The target is an AAA family ATPase from Parasutterella.

Target sequence: MNIVVANTKGGTGKTTTAVQLALYLTGIGKKVLLVDADIQGSAFKALAERGKLEIEPIQPCAFLPDPVQLRTQIKAYQADYDHIIIDSGGRAGSHLVASILSSEVLLVPITPSAVDASALGDLKAIITDAREVFGAEFKALSFISMADVSGSDNFLTEKRIRRSGFLEFLDTSLGKRKAFRNATALGVGVYEMKNPDSKACNEIRRLAQAIFTSDEEKQNS

Starting minibinder sequence: MYRRRRPDQHLYKLKVELTNPEKTLSIEFVNPAHVEEAIEKAKKFMKAAIDQGESGTWTVTLEKI

Co-folded model of the target and the binder:
């Protein structure tokens, strides 16, 4: 199962989510390729830093920002991996559609401070084009990223996502934690830190479980 | 939480690039574990691009980390 992590807005925790999810899956024994499709190359740079640490497991990472080649190359590598995790470019249009066409799951991290009606409308338009113009078949999943300590903004954000009608809301979140930022900058999973933040570790585990439980329910029906 | 030194294992950075007058296409990889793995990744990128109709000058760069 291939997963693209994307949002039309920046600062949503997209790269952190992609890196931490890939490292979590690798850590439980899956063969995972992380593909950095963002021209900024943040995930690729993080995984290059991991390579310098001389630690196991090895985490392969490709930098492939060209949308023309993305779908073709993902297909070429797909047989070698259990999962390909794509850190999509932060911009709307052909790059996001190319990433969606390469994946069974679109995972949308949404922050309480970044959600508004126009942002959800932009994302809905791209999902609609992917399905109706390009015939894409995928699940569109969302979760709260950088969840606030105060629950009011989180609850309002969940309500807006559920009312949108085009995203499945995963009832789990990644908190606004130094643990995620610090680990991702080193190219390591939150589980791999010397003094792991147990809350961060539980959050990434629950997110991964929620993604695969949704897929398993579909397969078993 | 756990780090282990790998004194006899080497990691690589691979770059595969196609250049012609209209464009440059590339892929980079970090952390192929050895040369044979890096070569196989390069071959897959090249074959997929050639099958898509791309032509030009290929450059394959392998750097030991």
């Amino acid at each position: 199962m291939n997963i693209v992590v994307a949002n039309t807005k920046g600062g949503t925790g997209k790269t952190t989510t992609a890196v931490q999810l890939a490292l979590y899956l690798t850590g439980i024994g899956k063969k995972v390729l992380l593909v950095d499709a963002d021209i900024q190359g943040s995930a690729f740079k993080a995984l290059a830093e991991r390579g310098k640490l001389e630690i196991e497991p090895i985490q392969p990472c490709a930098f492939l920002p060209d949308p023309v080649q993305l779908r073709t190359q993902i297909k070429a590598y797909q047989a070698d991996y259990d999962h390909i995790i794509i850190d999509s470019g932060g911009r709307a249009g052909s790059h996001l559609v190319a990433s969606i066409l390469s994946s069974e799951v679109l995972l949308v991290p949404i922050t309480p401070s970044a959600v508004d009606a126009s942002a959800l409308g932009d994302l809905k338009a791209i999902i609609t084009d992917a399905r109706e113009v390009f015939g894409a078949e995928f699940k569109a999943l969302s979760f709260i990223s950088m969840a606030d300590v105060s629950g009011s903004d989180n609850f309002l954000t969940e309500k807006r996502i559920r009312r949108s009608g085009f995203l499945e809301f995963l009832d789990t979140s990644l908190g606004k934690r130094k643990a995620f930022r610090n680990a991702t900058a080193l190219g390591v999973g939150v589980y791999e830190m010397k003094n792991p933040d147990s809350k961060a570790c539980n959050e990434i585990r629950r997110l991964a479980q929620a993604i695969f439980t949704s897929d398993e329910e579909k397969q078993n029906s | 939480m756990y780090r282990r030194r790998r004194p006899d294992q080497h990691l690589y950075k691979l770059k595969v690039e196609l250049t012609n007058p209209e464009k440059t296409l590339s892929i980079e990889f970090v952390n192929p574990a050895h040369v044979e793995e890096a070569i196989e990744k390069a071959k897959k990128f090249m074959k997929a691009a050639i099958d898509q109709g791309e032509s030009g000058t290929w450059t394959v760069t392998l750097e030991k980390i």

All structures and outcomes described here come from computational prediction and assessment of the binding interface, and none is measured.

## Step 1: L62I and I65L

Together, L62I and I65L leave predicted binding essentially unchanged. Neither binder position, in strand 3 and at the C-terminus respectively, holds a stable target contact before or after mutation. Binder Q52 loses its hydrogen bonds to target Q69 and T72 at no evident net cost. The starting design remains the incumbent, the best design so far.

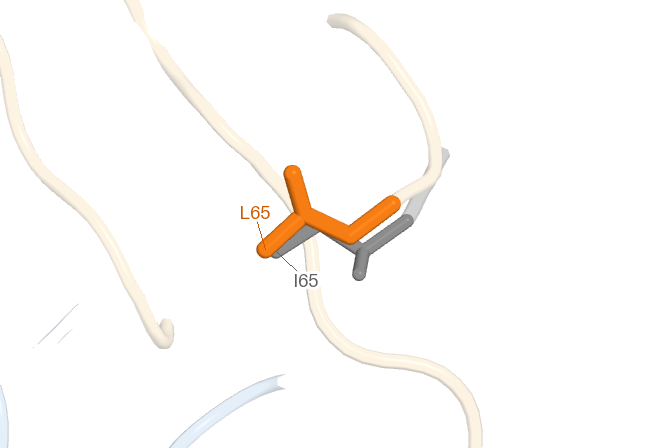
Binder mutation I65L, with the old side chain gray and the new one orange; target residues, blue in close-ups, are too distant to appear here. The close-ups each come from a single predicted structure, whose polar contacts are dashed; a bond that most other predictions lack is treated as absent in the text.

## Step 2: K41G

K41G pushes predicted binding sharply downward and is discarded. In the binder's helix, K41 rests against target Y77, hydrogen-bonds to it through the backbone, and also bonds to target Y81. The glycine variant cannot be placed reliably on the target. Losing the side chain and loosening the helix are both plausible causes.

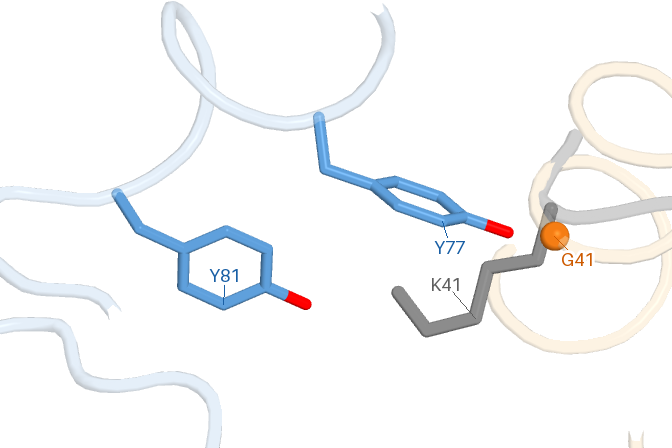
Binder mutation K41G with target Y77 and Y81.

## Step 3: R5L

Following R5L, predicted affinity increases relative to the incumbent. R5, in the binder's N-terminal loop, only grazes target E54. Leucine forms a main-chain hydrogen bond with E54 and lies along target E54, I55, E56 and I58. A nonpolar side chain appears to settle the loop against these isoleucines, although binder Q52 loses its bond to target Q69. The variant becomes the incumbent.

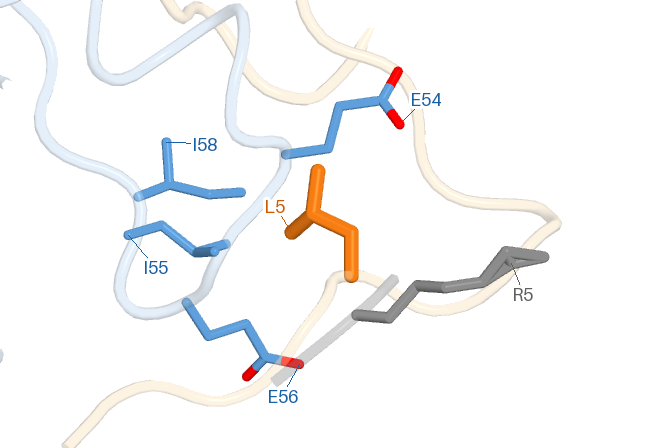
R5L with target E54, I55, E56 and I58, the old binder superimposed on the new pose.

## Step 4: A33F

The prediction for A33F is a probable loss in affinity. Alanine in this binder loop scarcely reaches target I58, whereas phenylalanine packs against it. The added contact does not explain the decline, and A33 is retained.

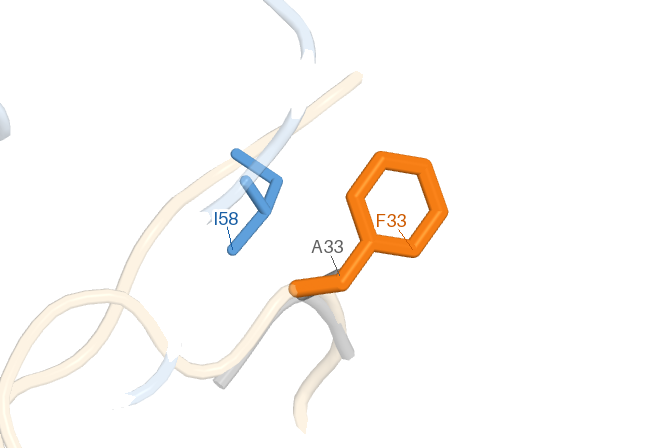
Binder mutation A33F with target I58.

## Step 5: F29Y

The F29Y binder is predicted to grip the target far less tightly and is set aside. In strand 2, either ring contacts target A62 and Y77, and tyrosine adds a hydrogen bond to Y77. However, packing is lost between binder I27 and target A62, and between binder K41 and target Y77. Accommodating the hydroxyl may disturb these neighbours.

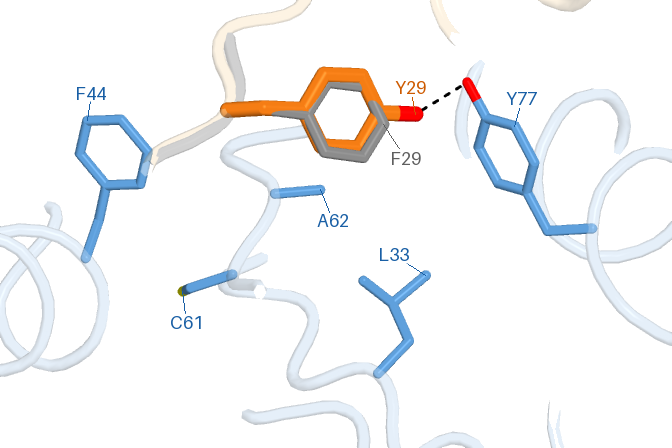
Binder mutation F29Y with target L33, F44, C61, A62 and Y77.

## Step 6: L11F

L11F weakens modelled binding and is not kept. Leucine in this binder loop spans target G51 and I58, while phenylalanine retains only G51. Binder N31 gains contact with target Q59, but the rigid ring seems a poorer fit than a side chain that also engages I58.

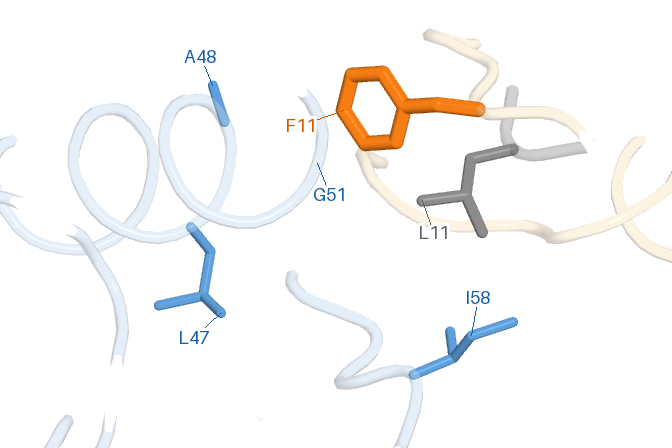
Binder mutation L11F with target L47, A48, G51 and I58.

## Step 7: E28Q

E28Q drives predicted binding steeply downward, so E28 stays. This strand 2 glutamate lies against target F44 and F63 and pairs its backbone with F63. With glutamine, the binder's placement becomes uncertain. The negative charge may matter, but the contacts do not show why, since glutamine could in principle make them all.

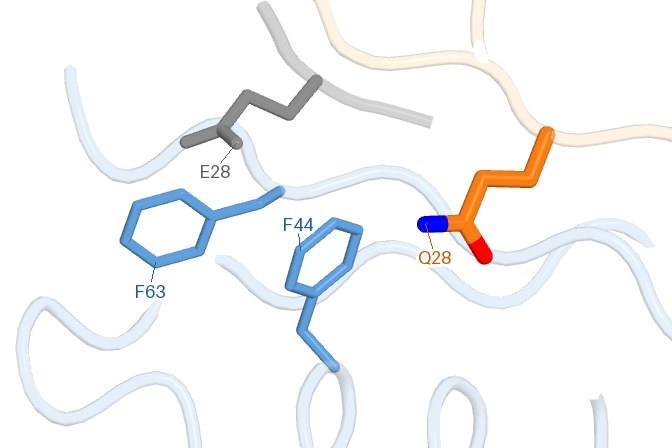
E28Q with target F44 and F63, the variant superimposed on the earlier design's pose.

## Step 8: K44M

After K44M, computed affinity decreases, and the incumbent stands. Both side chains reach from the binder's helix to target Y77, but only lysine forms a salt bridge with target D80. Binder K41 takes over that bridge and binder I27 gains contact with Y77, while backbone hydrogen bonds from binder K41 and F45 to target Y77 and Q73, respectively, disappear. The rearrangement apparently compensates incompletely for the missing charge.

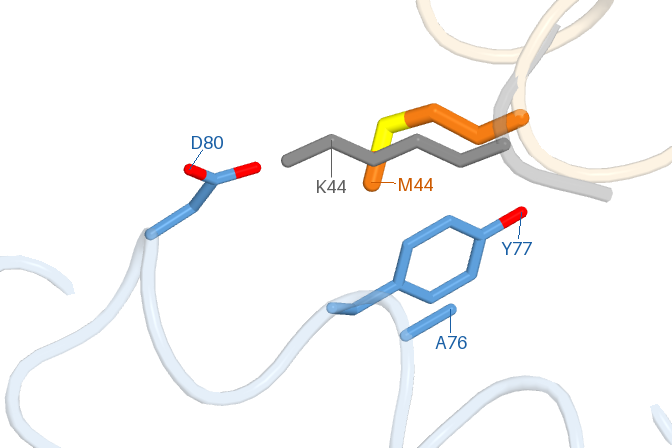
Binder mutation K44M with target A76, Y77 and D80.

## Step 9: A49L and L62I

For A49L with L62I, the prediction is a probable gain in affinity. In the binder's helix, A49 only brushes target Q69 and Q73, whereas the longer leucine packs against Q69. Binder position 62 still has no lasting contact. Elsewhere, binder I27 gains packing with target Y77 and binder I65 with target G51 and K52, while binder F45 loses its backbone bond to Q73. Better filling near Q69 is plausible, but neither mutation is tested alone. Both enter the incumbent.

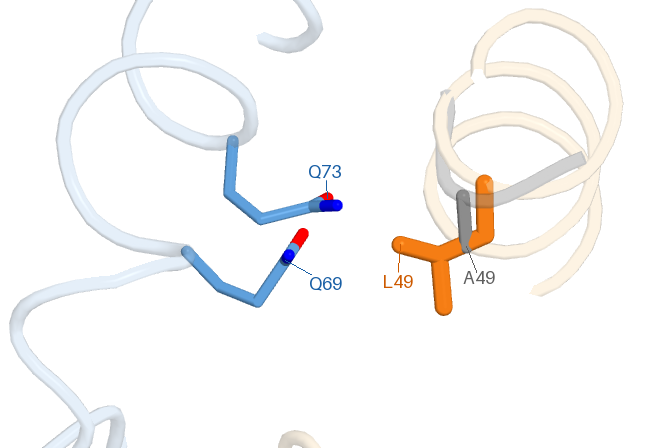
Binder mutation A49L with target Q69 and Q73.

## Step 10: L25K

The L25K binder is expected to hold the target about as tightly as the incumbent. Both residues contact target Q69 from strand 2, suggesting that lysine's aliphatic stem can stand in for leucine. L25 is retained.

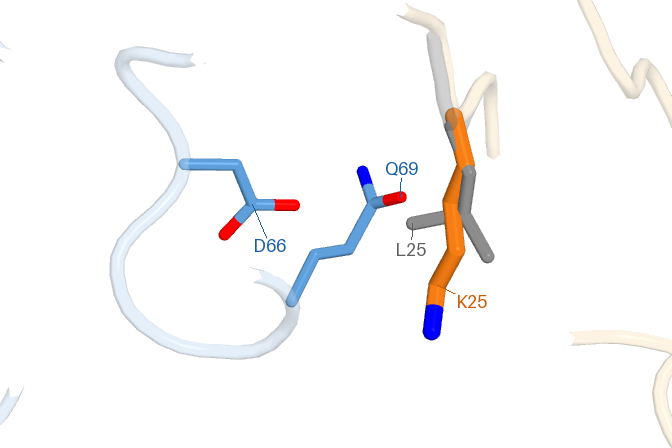
Binder mutation L25K with target D66 and Q69.

## Step 11: L25Q and V30F

L25Q and V30F, both in strand 2, greatly weaken predicted binding and are discarded. Q25 keeps the packing against target Q69 and adds a hydrogen bond. F30 preserves valine's contacts with target F44, L47 and A48 and the backbone bond to target C61, but no longer packs against C61. Binder N31 loses its bond to L47, and binder I65 leaves target G51 and K52. The ring may be too bulky, although the mutations' effects cannot be separated.

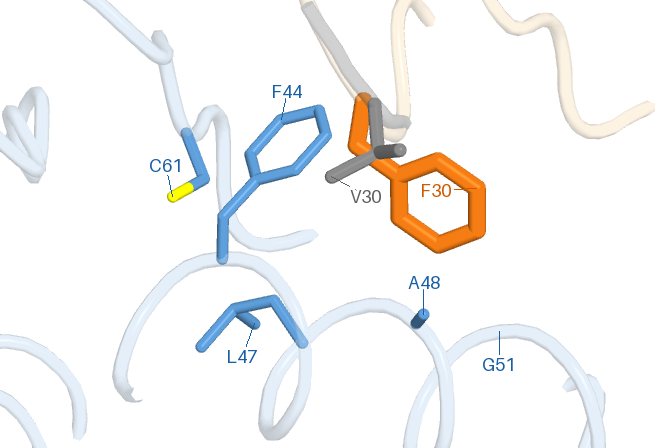
Binder mutation V30F with target F44, L47, A48, G51 and C61.

## Step 12: N31Y

N31Y sends modelled binding sharply downward and is rejected. From strand 2, asparagine hydrogen-bonds to the target backbone at L47 and Q59. Tyrosine instead bonds to the backbone of target A48 and lies against A48 and G51, while binder I65 loses target G51 and K52. The site appears to suit a compact amide better than a long aromatic group.

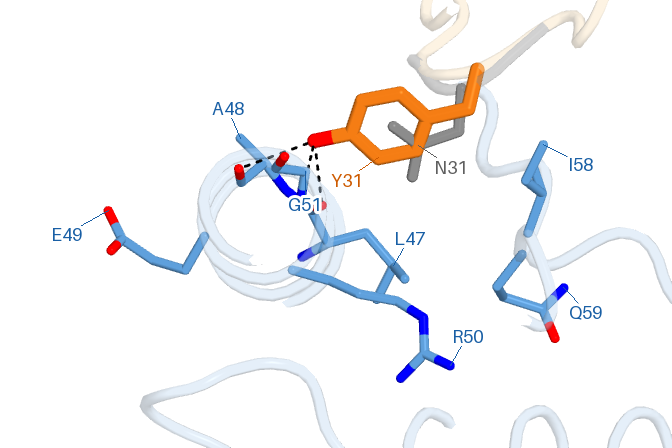
Binder mutation N31Y with target residues including L47, A48, G51 and Q59.

## Step 13: F29I

Following F29I, predicted affinity is roughly maintained, and the incumbent is unchanged. Isoleucine keeps target A62 but gives up Y77. Binder E28 also loses packing with target F63, and binder F45 its backbone bond to Y77. Taken with F29Y, this suggests that nonpolar character matters more here than aromaticity.

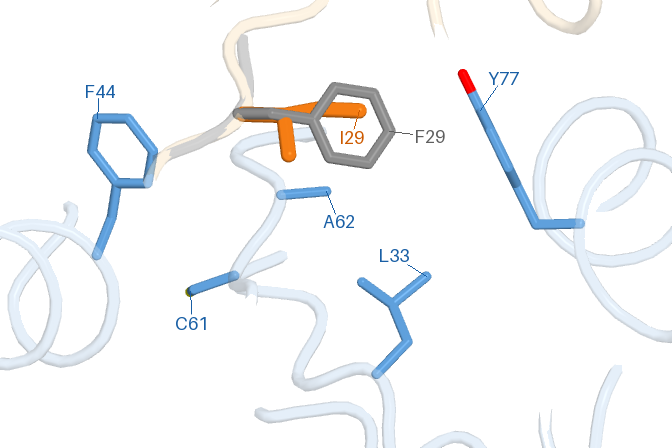
Binder mutation F29I with target L33, F44, C61, A62 and Y77.

## Step 14: L11K

The prediction for L11K points to a large loss in affinity, so L11 stays. Lysine contacts target G51 and E54 and hydrogen-bonds to the G51 backbone, but abandons target I58. Binder I65 also parts from target G51 and K52. Both replacements of L11 thus lose I58, which supports a role for that hydrophobic contact.

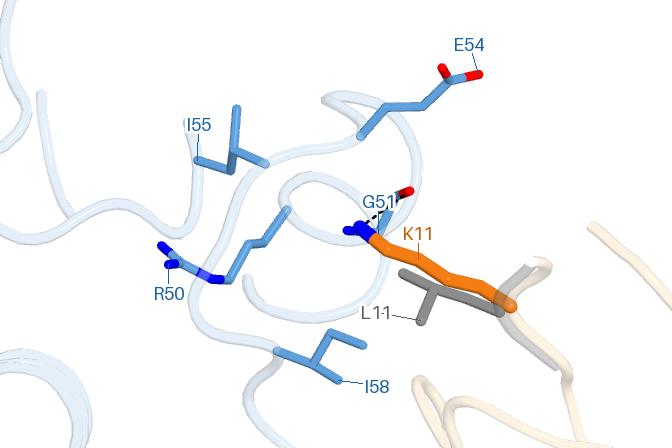
Binder mutation L11K with target R50, G51, E54, I55 and I58.

## Step 15: T19V

The T19V binder is predicted to grip about as tightly as the incumbent. Neither residue at this strand 1 position engages the target consistently, which fits the indifference to exchanging a hydroxyl for a methyl group. T19 is retained.

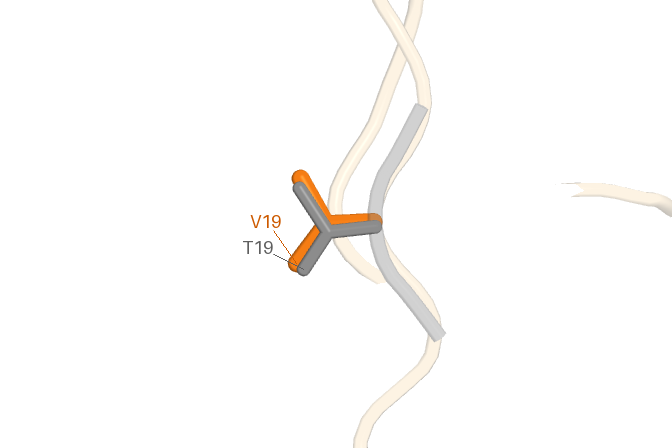
Binder mutation T19V, with no target residue near enough to draw.

## Step 16: H34S

H34S strengthens predicted binding and joins the incumbent. Neither histidine nor serine in this binder loop makes a persistent target contact, but binder Q9 now rests against target I58. The smaller residue may let the loops settle differently, though its own contacts offer no explanation.

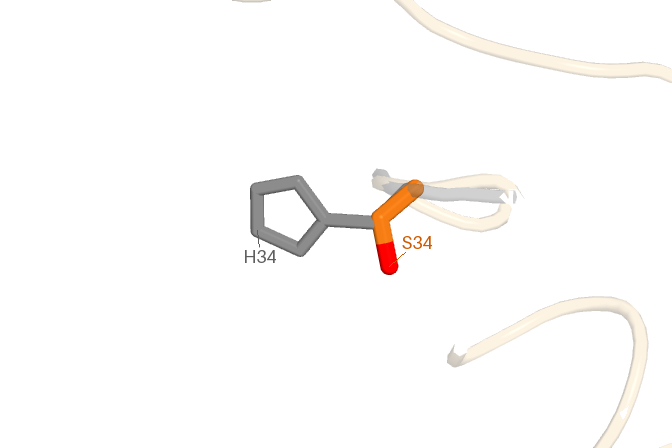
Binder mutation H34S, with no target residue near enough to draw.

## The resulting design and the target's preferences

The best design overall carries R5L, H34S, A49L and L62I. It is predicted to bind far better than the starting design, with a confidently modelled interface.

Final sequence: MYRRLRPDQHLYKLKVELTNPEKTLSIEFVNPASVEEAIEKAKKFMKALIDQGESGTWTVTIEKI

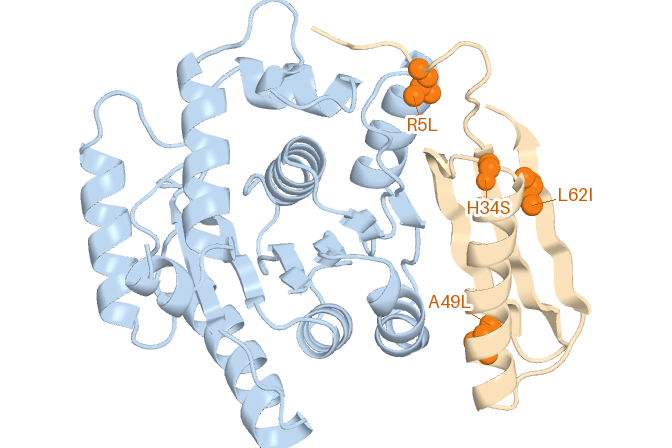
The final complex, with the target pale blue, the binder pale orange and side chains that differ from the start as orange spheres.

The predictions favor an interface built on binder strand 2, with the backbones of E28 and V30 paired to target F63 and C61, and I27 against target A62, L64 and Y77. Along this strand they prefer glutamate at 28, a nonpolar phenylalanine or isoleucine at 29, and asparagine at 31. Compact valine at 30 is supported only by a paired mutation, while position 25 accepts leucine or lysine.

In the binder's helix, the predictions favor lysines at 41 and 44, facing target Y77, D80 and Y81. In the N-terminal loop, they favor leucines at 5 and 11, both against target I58. Binder S34 appears to help indirectly, and binder L49 and I62 are supported as a pair, although L49 is not among the final design's contacts.

The changes to avoid, on these predictions, are glycine at binder position 41, loss of charge at 28 or 44, tyrosine at 29 or 31, phenylalanine at 11 or 33, and lysine at 11. Several of these add a hydrogen bond or packing contact yet lower predicted affinity, so a new interaction must be weighed against those it displaces.